Tuning a nanobody against a heavy-metal-associated domain-containing protein

The target is a heavy-metal-associated domain-containing protein from Bacteroidota, or possibly one domain of it: MDDSNFDHILVFKTNINTKDDVKKVGATLGSQREIVQWNVDLYDVDRVLRIVSYDIKHQQIIDLLQGMGYACSELK

The starting binder is a nanobody (VHH) of 116 residues: QLQLVESGGGLVQAGGSLRLSCTASGSLDIIGWFRQGPGKEREFVAVIIGNSVFTYYVDSVKGRFTISRDNAKNTLYLQMNSLKSEDTAVYYCAAKKSLSSKEQYWGKGTRVTVSS

This is the structural model for those sequences.
């Protein structure tokens, strides 16, 4: 783990659309010990999900959201 | 080429406050602060992303430090309150132009010394 970078910040494009969607996703994200902080920006056209984690990889988050029925891809 | 210039460092008594500034020569997706204390490796302090909707702080500074930005001035701030001796470090501004970029840009640093 390299402390001199932003690699602990993961950002995704999603189709999370409503506050109820955020609540559902948040319950799942909040159960993950490795997720330190997260938010969803419903005002962004990409419905951006931001995650702080030192241990989780982009694909793990993508798989989690897709398993819940949400689109999710790495924001580039 | 992106340039980052820090200012505002100095000597302050424990319990005191300082405000650091970092001026960028262009727009940035992600920008934040790192610090390097005497004999230590450089460590993450705080980050701000986009239009200030998302901020994150290392636990040791939560509640005492506030990161903010003024996009009109391309300037990043770190308000440091309730300073402790362990906050003594050279503070560096760092940024990436885009979230997917591997290139990370650094300022020259500004020294903060907290005396007891």
């Amino acid at each position: 783990m390299d402390d001199s970078n932003f690699d602990h910040i993961l950002v995704f494009k999603t189709n999370i659309n409503t506050k109820d969607d955020v609540k559902k996703v948040g319950a799942t994200l909040g159960s993950q010990r490795e997720i330190v902080q997260w938010n969803v920006d419903l005002y962004d056209v990409d419905r951006v999900l931001r995650i702080v984690s030192y241990d989780i990889k982009h694909q793990q988050i993508i798989d989690l959201l897709q398993g819940m029925g949400y689109a999710c891809s790495e924001l580039k | 080429q992106l340039q980052l210039v820090e200012s505002g460092g100095g000597l302050v008594q424990a319990g005191g406050s300082l405000r650091l500034s970092c001026t960028a020569s262009g727009s940035l997706d992600i920008i934040g602060w790192f610090r390097q204390g005497p004999g230590k490796e450089r460590e993450f302090v705080a980050v701000i992303i986009g239009n200030s909707v998302f901020t994150y702080y290392v636990d040791s500074v939560k509640g005492r430090f506030t990161i903010s930005r003024d996009n009109a001035k391309n300037t990043l701030y770190l308000q440091m309150n309730s300073l402790k001796s362990e906050d003594t470090a050279v503070y560096y501004c760092a940024a990436k132009k885009s979230l997917s970029s591997k290139e990370q840009y650094w300022g020259k640093g500004t020294r903060v010394t907290v005396s007891s």

Every structure and outcome here is a prediction, and none rests on a binding measurement. Residues are numbered sequentially along each chain, not by an antibody scheme.

The site combines a target loop, Asp3 to His8, with strands carrying Ile9, Val11, Val36 to Asn39, Arg50 and Val52. In the starting model, binder Ile30, Phe34, Val47, Ala94, Lys96 and Gln104 surround the loop's Phe6, while binder Phe54 and Tyr56 lie against the strands. Each trial makes one or more replacements in the reference, the best binder so far, and is compared with it.

Trial 1 makes G32R+F54M+T55S, and the modelled interaction gets much weaker. The variant has no reliable placement, so only the old contacts offer clues. Binder Gly32 grazes target Phe6, where arginine may not fit, and binder Phe54 covers target Gln37, Trp38, Asn39, Arg50 and Val52, a surface that may prefer a flat ring. Binder Thr55 makes a backbone hydrogen bond to target Gln37. No single replacement can be blamed.

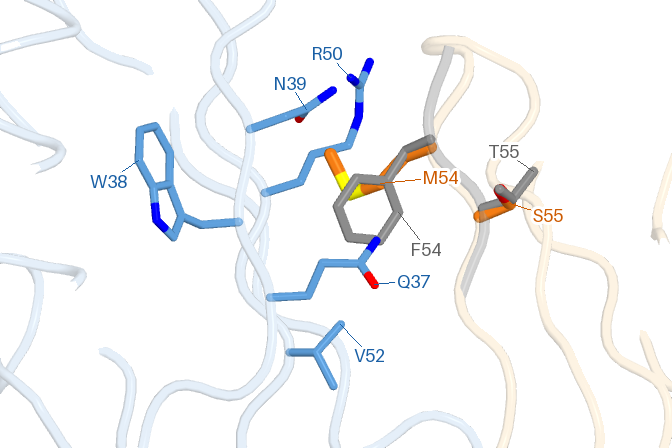
F54M and T55S, laid onto the earlier pose near target Gln37, Trp38, Asn39, Arg50 and Val52, with old side chains gray, new ones orange and target residues blue. Dashes in these pictures mark polar contacts in a single prediction; a bond that most other predictions lack is treated as absent in the text.

Trial 2, Y56W, underperforms in silico. The binder's tyrosine rests against target His8, Val36, Gln37 and Val52, bridging loop and strands. Tryptophan keeps the strand contacts but loses His8, suggesting that the larger ring fits this junction less well.

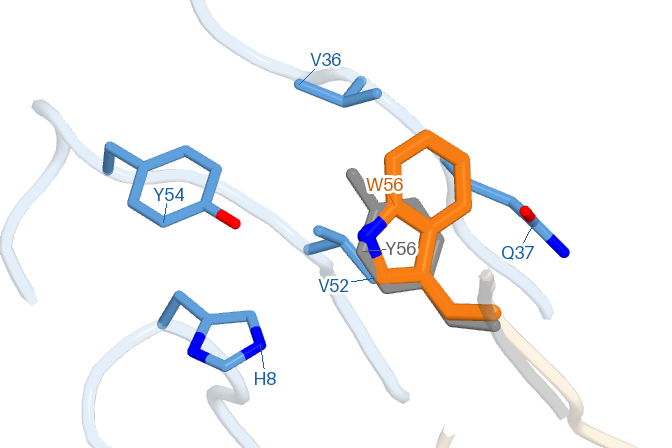
Y56W beside target His8, Val36, Gln37 and Val52.

In trial 3, Y56L makes the modelled interaction much weaker. No dependable binding geometry emerges. Leucine is shorter than tyrosine and lacks its flat face, so it probably cannot span the same target surface.

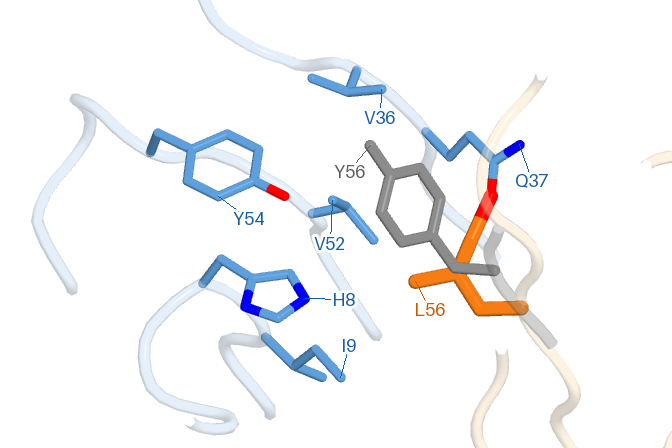
Y56L with target His8, Ile9, Val36, Gln37 and Val52.

Trial 4 introduces I49V, which outperforms the reference in silico and is carried forward. Valine, one carbon smaller, still leans on target Arg50. Elsewhere, binder Val47 now reaches target Ile9, and binder Leu99 reaches target Leu75. Trimming the side chain may let the surfaces settle closer together.

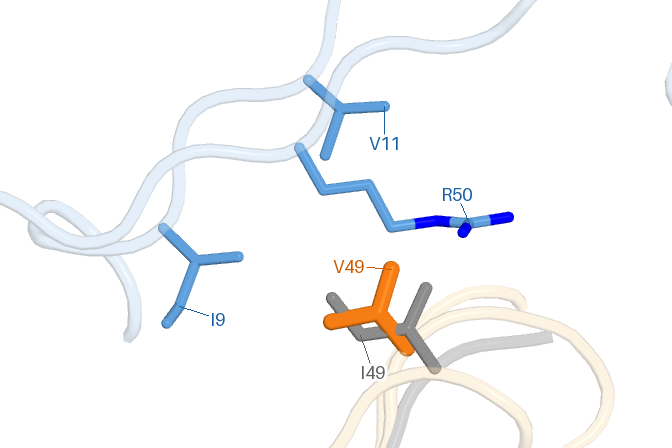
I49V near target Ile9, Val11 and Arg50.

Trial 5 repeats Y56W, now alongside binder Val49, and the modelled interaction becomes much weaker. Tryptophan again holds target Val36, Gln37 and Val52 while giving up His8. The contacts do not explain why the penalty is larger this time.

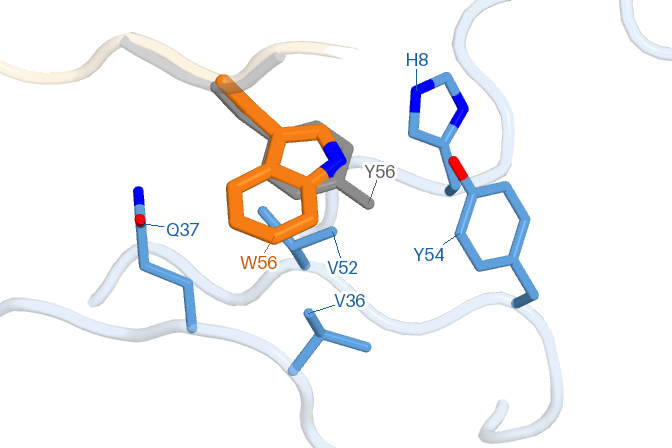
Y56W among target His8, Val36, Gln37, Val52 and Tyr54.

Trial 6 combines I31M+G50D+Q104D and underperforms by a wide margin in silico. Binder Asp50 gains a salt bridge to target Arg50, while binder position 31 still only brushes target Phe6. Binder Asp104 loses glutamine's hydrogen bond to the target Ser4 backbone and most of its contact with Phe6, and binder Arg42 and Trp106 also let go of Ser4. These loop losses may outweigh the new charge pair, though the replacements cannot be judged separately.

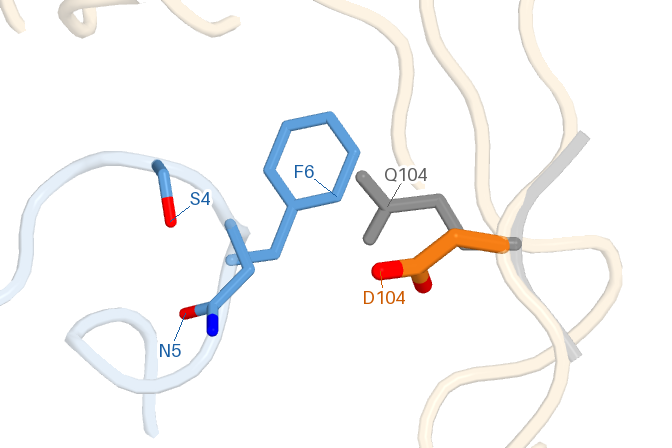
Q104D beside target Ser4, Asn5 and Phe6.

With L99S in trial 7, the modelled interaction gets stronger, and this variant becomes the reference. Leucine lies against target Val11 and Leu75. Serine instead touches target Leu10 and Val11 and hydrogen bonds to the Val11 backbone and to target His58, so a small hydroxyl group seems to use polar partners that leucine cannot. The wider interface shifts too: binder Phe44 gains a backbone hydrogen bond with target Asp3, while binder Arg42 and Gln104 lose their bonds to target Ser4.

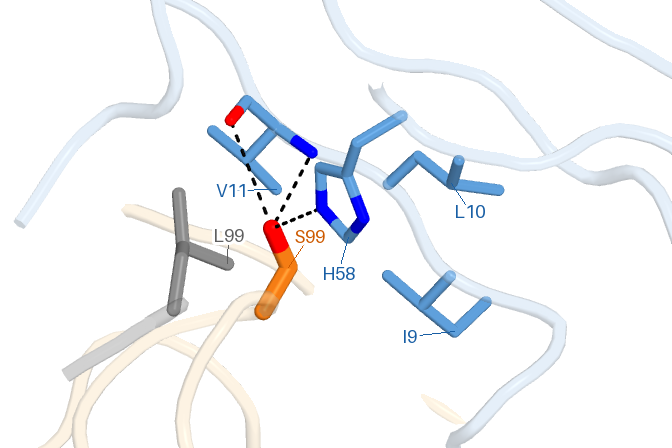
L99S near target Ile9, Leu10, Val11 and His58, with the old binder laid onto the new pose.

Trial 8, V47I+K96T+S99F, greatly underperforms in silico. Binder Ile47 keeps valine's contacts with target Phe6 and Ile9. Binder Lys96 by now forms a salt bridge with target Asp7, which neutral threonine cannot supply. Binder Phe99 trades serine's hydrogen bonds for nonpolar contact with target Val11 and Leu75. Either polar loss could contribute.

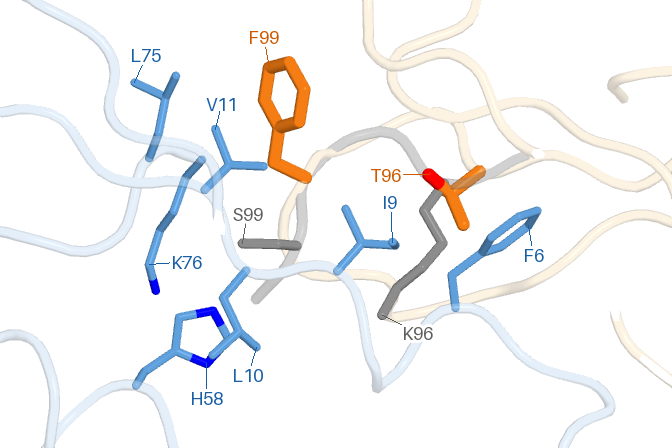
S99F and K96T with target Phe6, Leu10, Val11, His58 and Leu75.

Trial 9 makes K96R+S98Y+Q104D, and the modelled interaction strengthens, so all three are kept. Binder Arg96 retains the contact with target Phe6 and the salt bridge to Asp7, and now also packs against that aspartate. Binder Tyr98 extends serine's contact with target Lys76 to Val11 and Leu75, plausibly covering more nonpolar surface. Binder Asp104 preserves a hydrogen bond to the target Phe6 backbone, although binder Ser99 loses its bond to target Val11. The gain belongs to the combination, and since Q104D also appears in trial 6, its own effect is unknown.

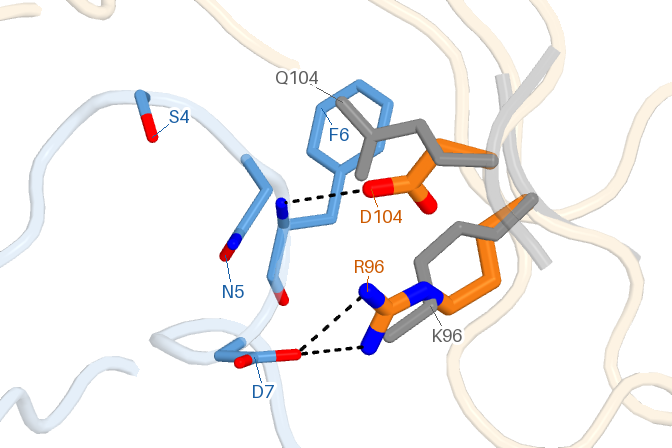
Q104D and K96R along target Ser4, Asn5, Phe6 and Asp7.

In trial 10, I30V+G32A+D104E leaves the modelled interaction much weaker. Binder Val30 keeps target Phe6 but no longer reaches Ile9 or Val11, and binder Ala32 now presses on Phe6. The longer binder Glu104 moves its hydrogen bonding from target Phe6 to Asn5, while binder Phe34 and Arg42 lose target Ser4. Reduced hydrophobic packing and a disturbed loop are both plausible causes.

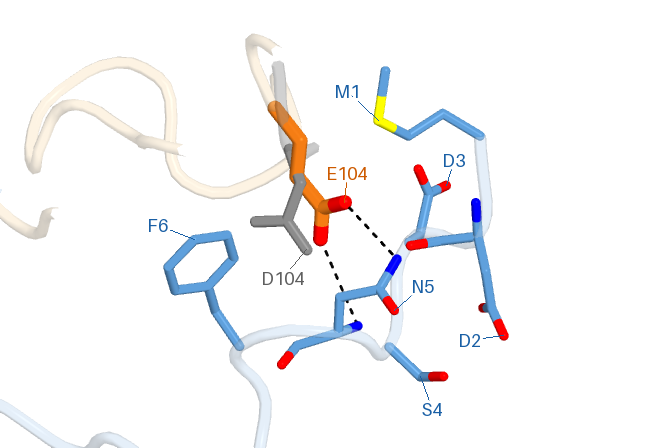
D104E beside target residues Met1 to Phe6.

Trial 11 applies Y56L to the current reference and underperforms in silico. Leucine reaches only target Val52, leaving behind His8, Val36 and Gln37. This supports the idea that it is too small to cover tyrosine's patch.

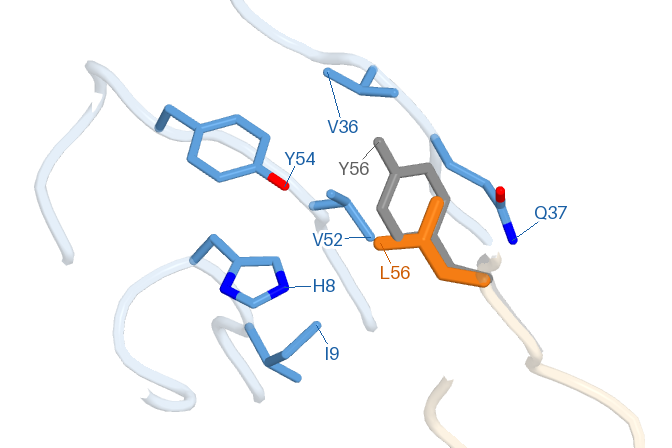
Y56L near target His8, Val36, Gln37 and Val52.

Trial 12, V49L+S52G+E103K, leaves the modelled interaction about the same, and the reference stands. Binder Leu49 adds target Ile9 to its contact with Arg50, while binder Gly52 gives up serine's hydrogen bond to that arginine. Binder position 103 has no lasting target contact with either charge. The effects may cancel, or each may be small.

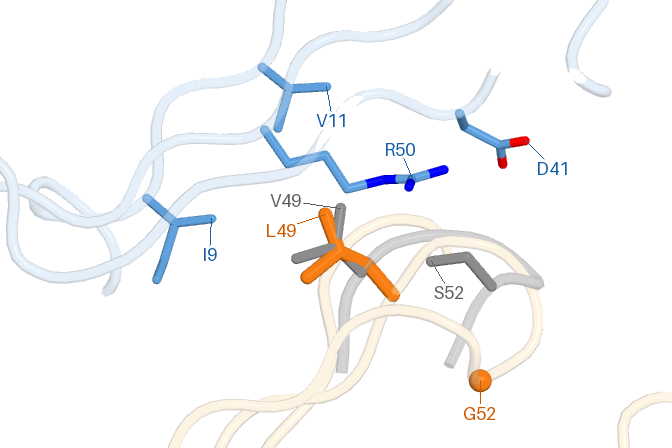
V49L and S52G with target Ile9, Val11, Asp41 and Arg50.

In trial 13, R96Y underperforms heavily in silico. Tyrosine still touches target Phe6 but loses both the packing and the salt bridge with Asp7, and binder Phe34 and Arg42 release target Ser4. As a lone replacement, it suggests more directly than trial 8 that this position needs a positive charge.

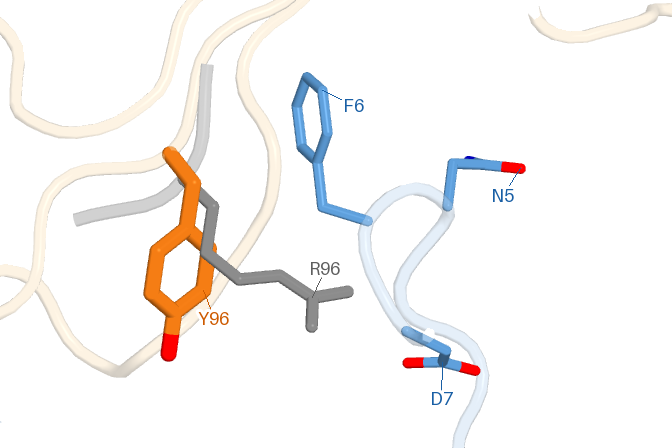
R96Y beside target Asn5, Phe6 and Asp7.

Trial 14 makes F54V, and the modelled interaction weakens. Valine holds target Asn39 and Arg50 but falls short of Gln37, Trp38 and Val52. Binder Ser99 regains its hydrogen bond to target Val11, while binder Tyr98 loses target Val11 and Leu75. The breadth of the phenylalanine ring appears to matter.

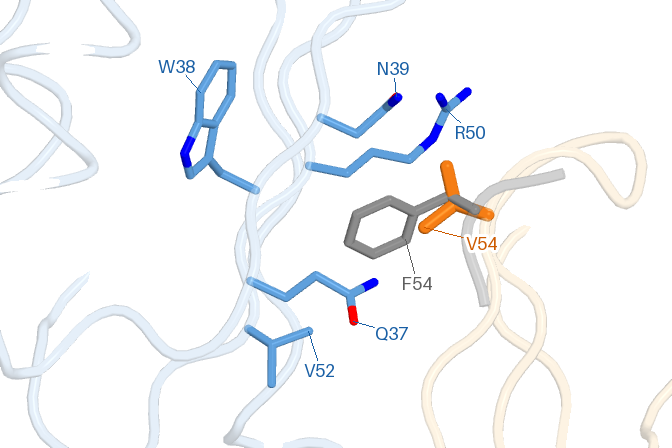
F54V with target Gln37, Trp38, Asn39, Arg50 and Val52.

Y56T, in trial 15, underperforms in silico. Threonine hydrogen bonds to target Gln37 and touches Val52, but loses His8 and Val36. The new bond apparently does not repay the loss of aromatic packing.

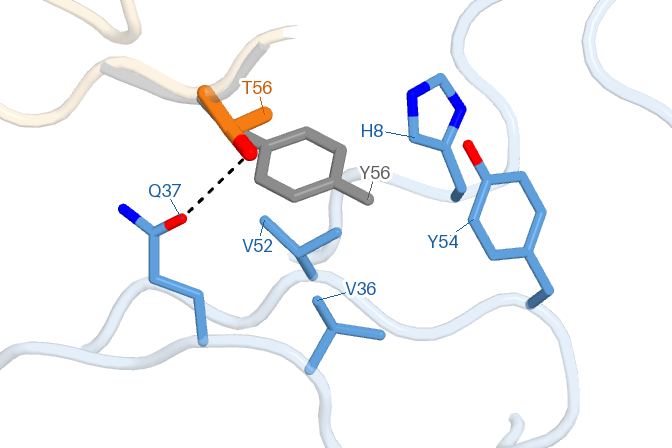
Y56T near target His8, Val36, Gln37 and Val52.

Trial 16 introduces S52N, which performs about level with the reference in silico and is not kept. Asparagine drops the hydrogen bond to target Arg50 and finds no stable partner on the target. Together with trial 12, this suggests that the bond contributes little.

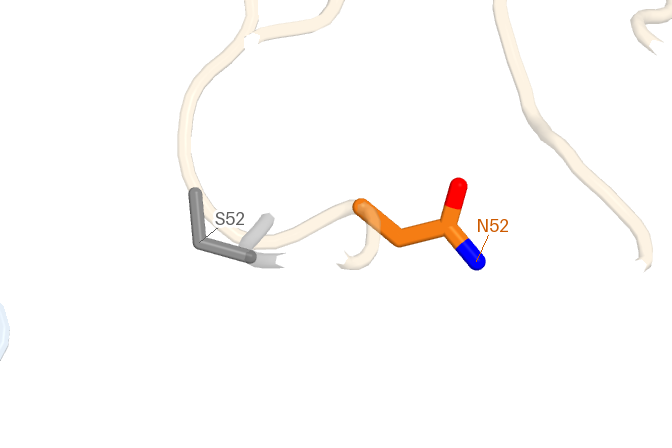
S52N, with the old binder laid onto the new pose and no target residue close enough to draw.

With I30M in trial 17, the modelled interaction gets weaker. Methionine keeps target Phe6 and Ile9 but misses Val11, and binder Asp104 loses its hydrogen bond and packing with Phe6. Branched isoleucine may fill this space better than a flexible chain does.

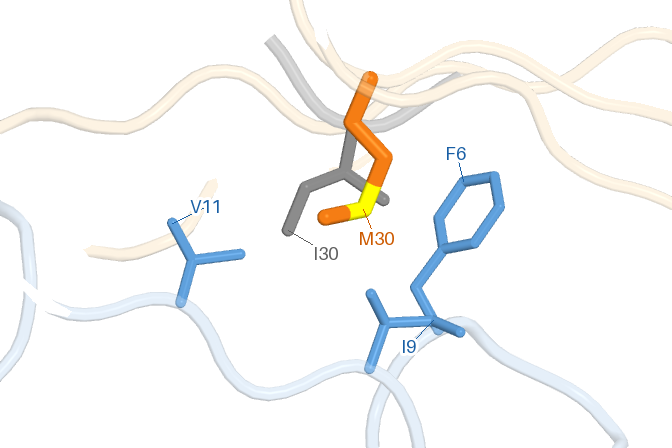
I30M beside target Phe6, Ile9 and Val11.

The best design is the reference from trial 9, carrying I49V+K96R+S98Y+L99S+Q104D. It far outperforms the start in silico, and its interface is predicted with confidence. Its sequence is: QLQLVESGGGLVQAGGSLRLSCTASGSLDIIGWFRQGPGKEREFVAVIVGNSVFTYYVDSVKGRFTISRDNAKNTLYLQMNSLKSEDTAVYYCAARKYSSSKEDYWGKGTRVTVSS

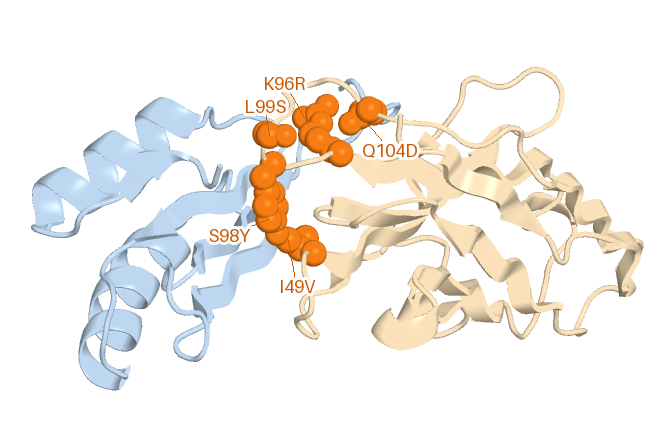
The whole final complex, with the target pale blue, the binder pale orange and side chains that differ from the start as orange spheres.

The predictions favor a binder that holds the target's loop and strands together. Around target Phe6, they favor nonpolar packing from binder Ile30, Phe34, Val47 and Ala94, with Ile30 also reaching target Ile9 and Val11. Binder position 96 does best with a long, positive side chain facing target Asp7, while binder Arg42, Phe44 and Asp104 hydrogen bond to the loop's backbone.

Over the strands, the predictions favor aromatic binder residues: Phe54 for broad coverage, and Tyr56 to link target His8 with Val36, Gln37 and Val52. They also favor a compact valine at binder position 49 and a small, polar serine at 99, with Tyr98 supported as part of a combination. Binder position 52 appears tolerant. They argue against shrinking binder Phe54, exchanging Tyr56 for a larger or smaller residue, replacing Ile30 with methionine, or removing the charge at position 96.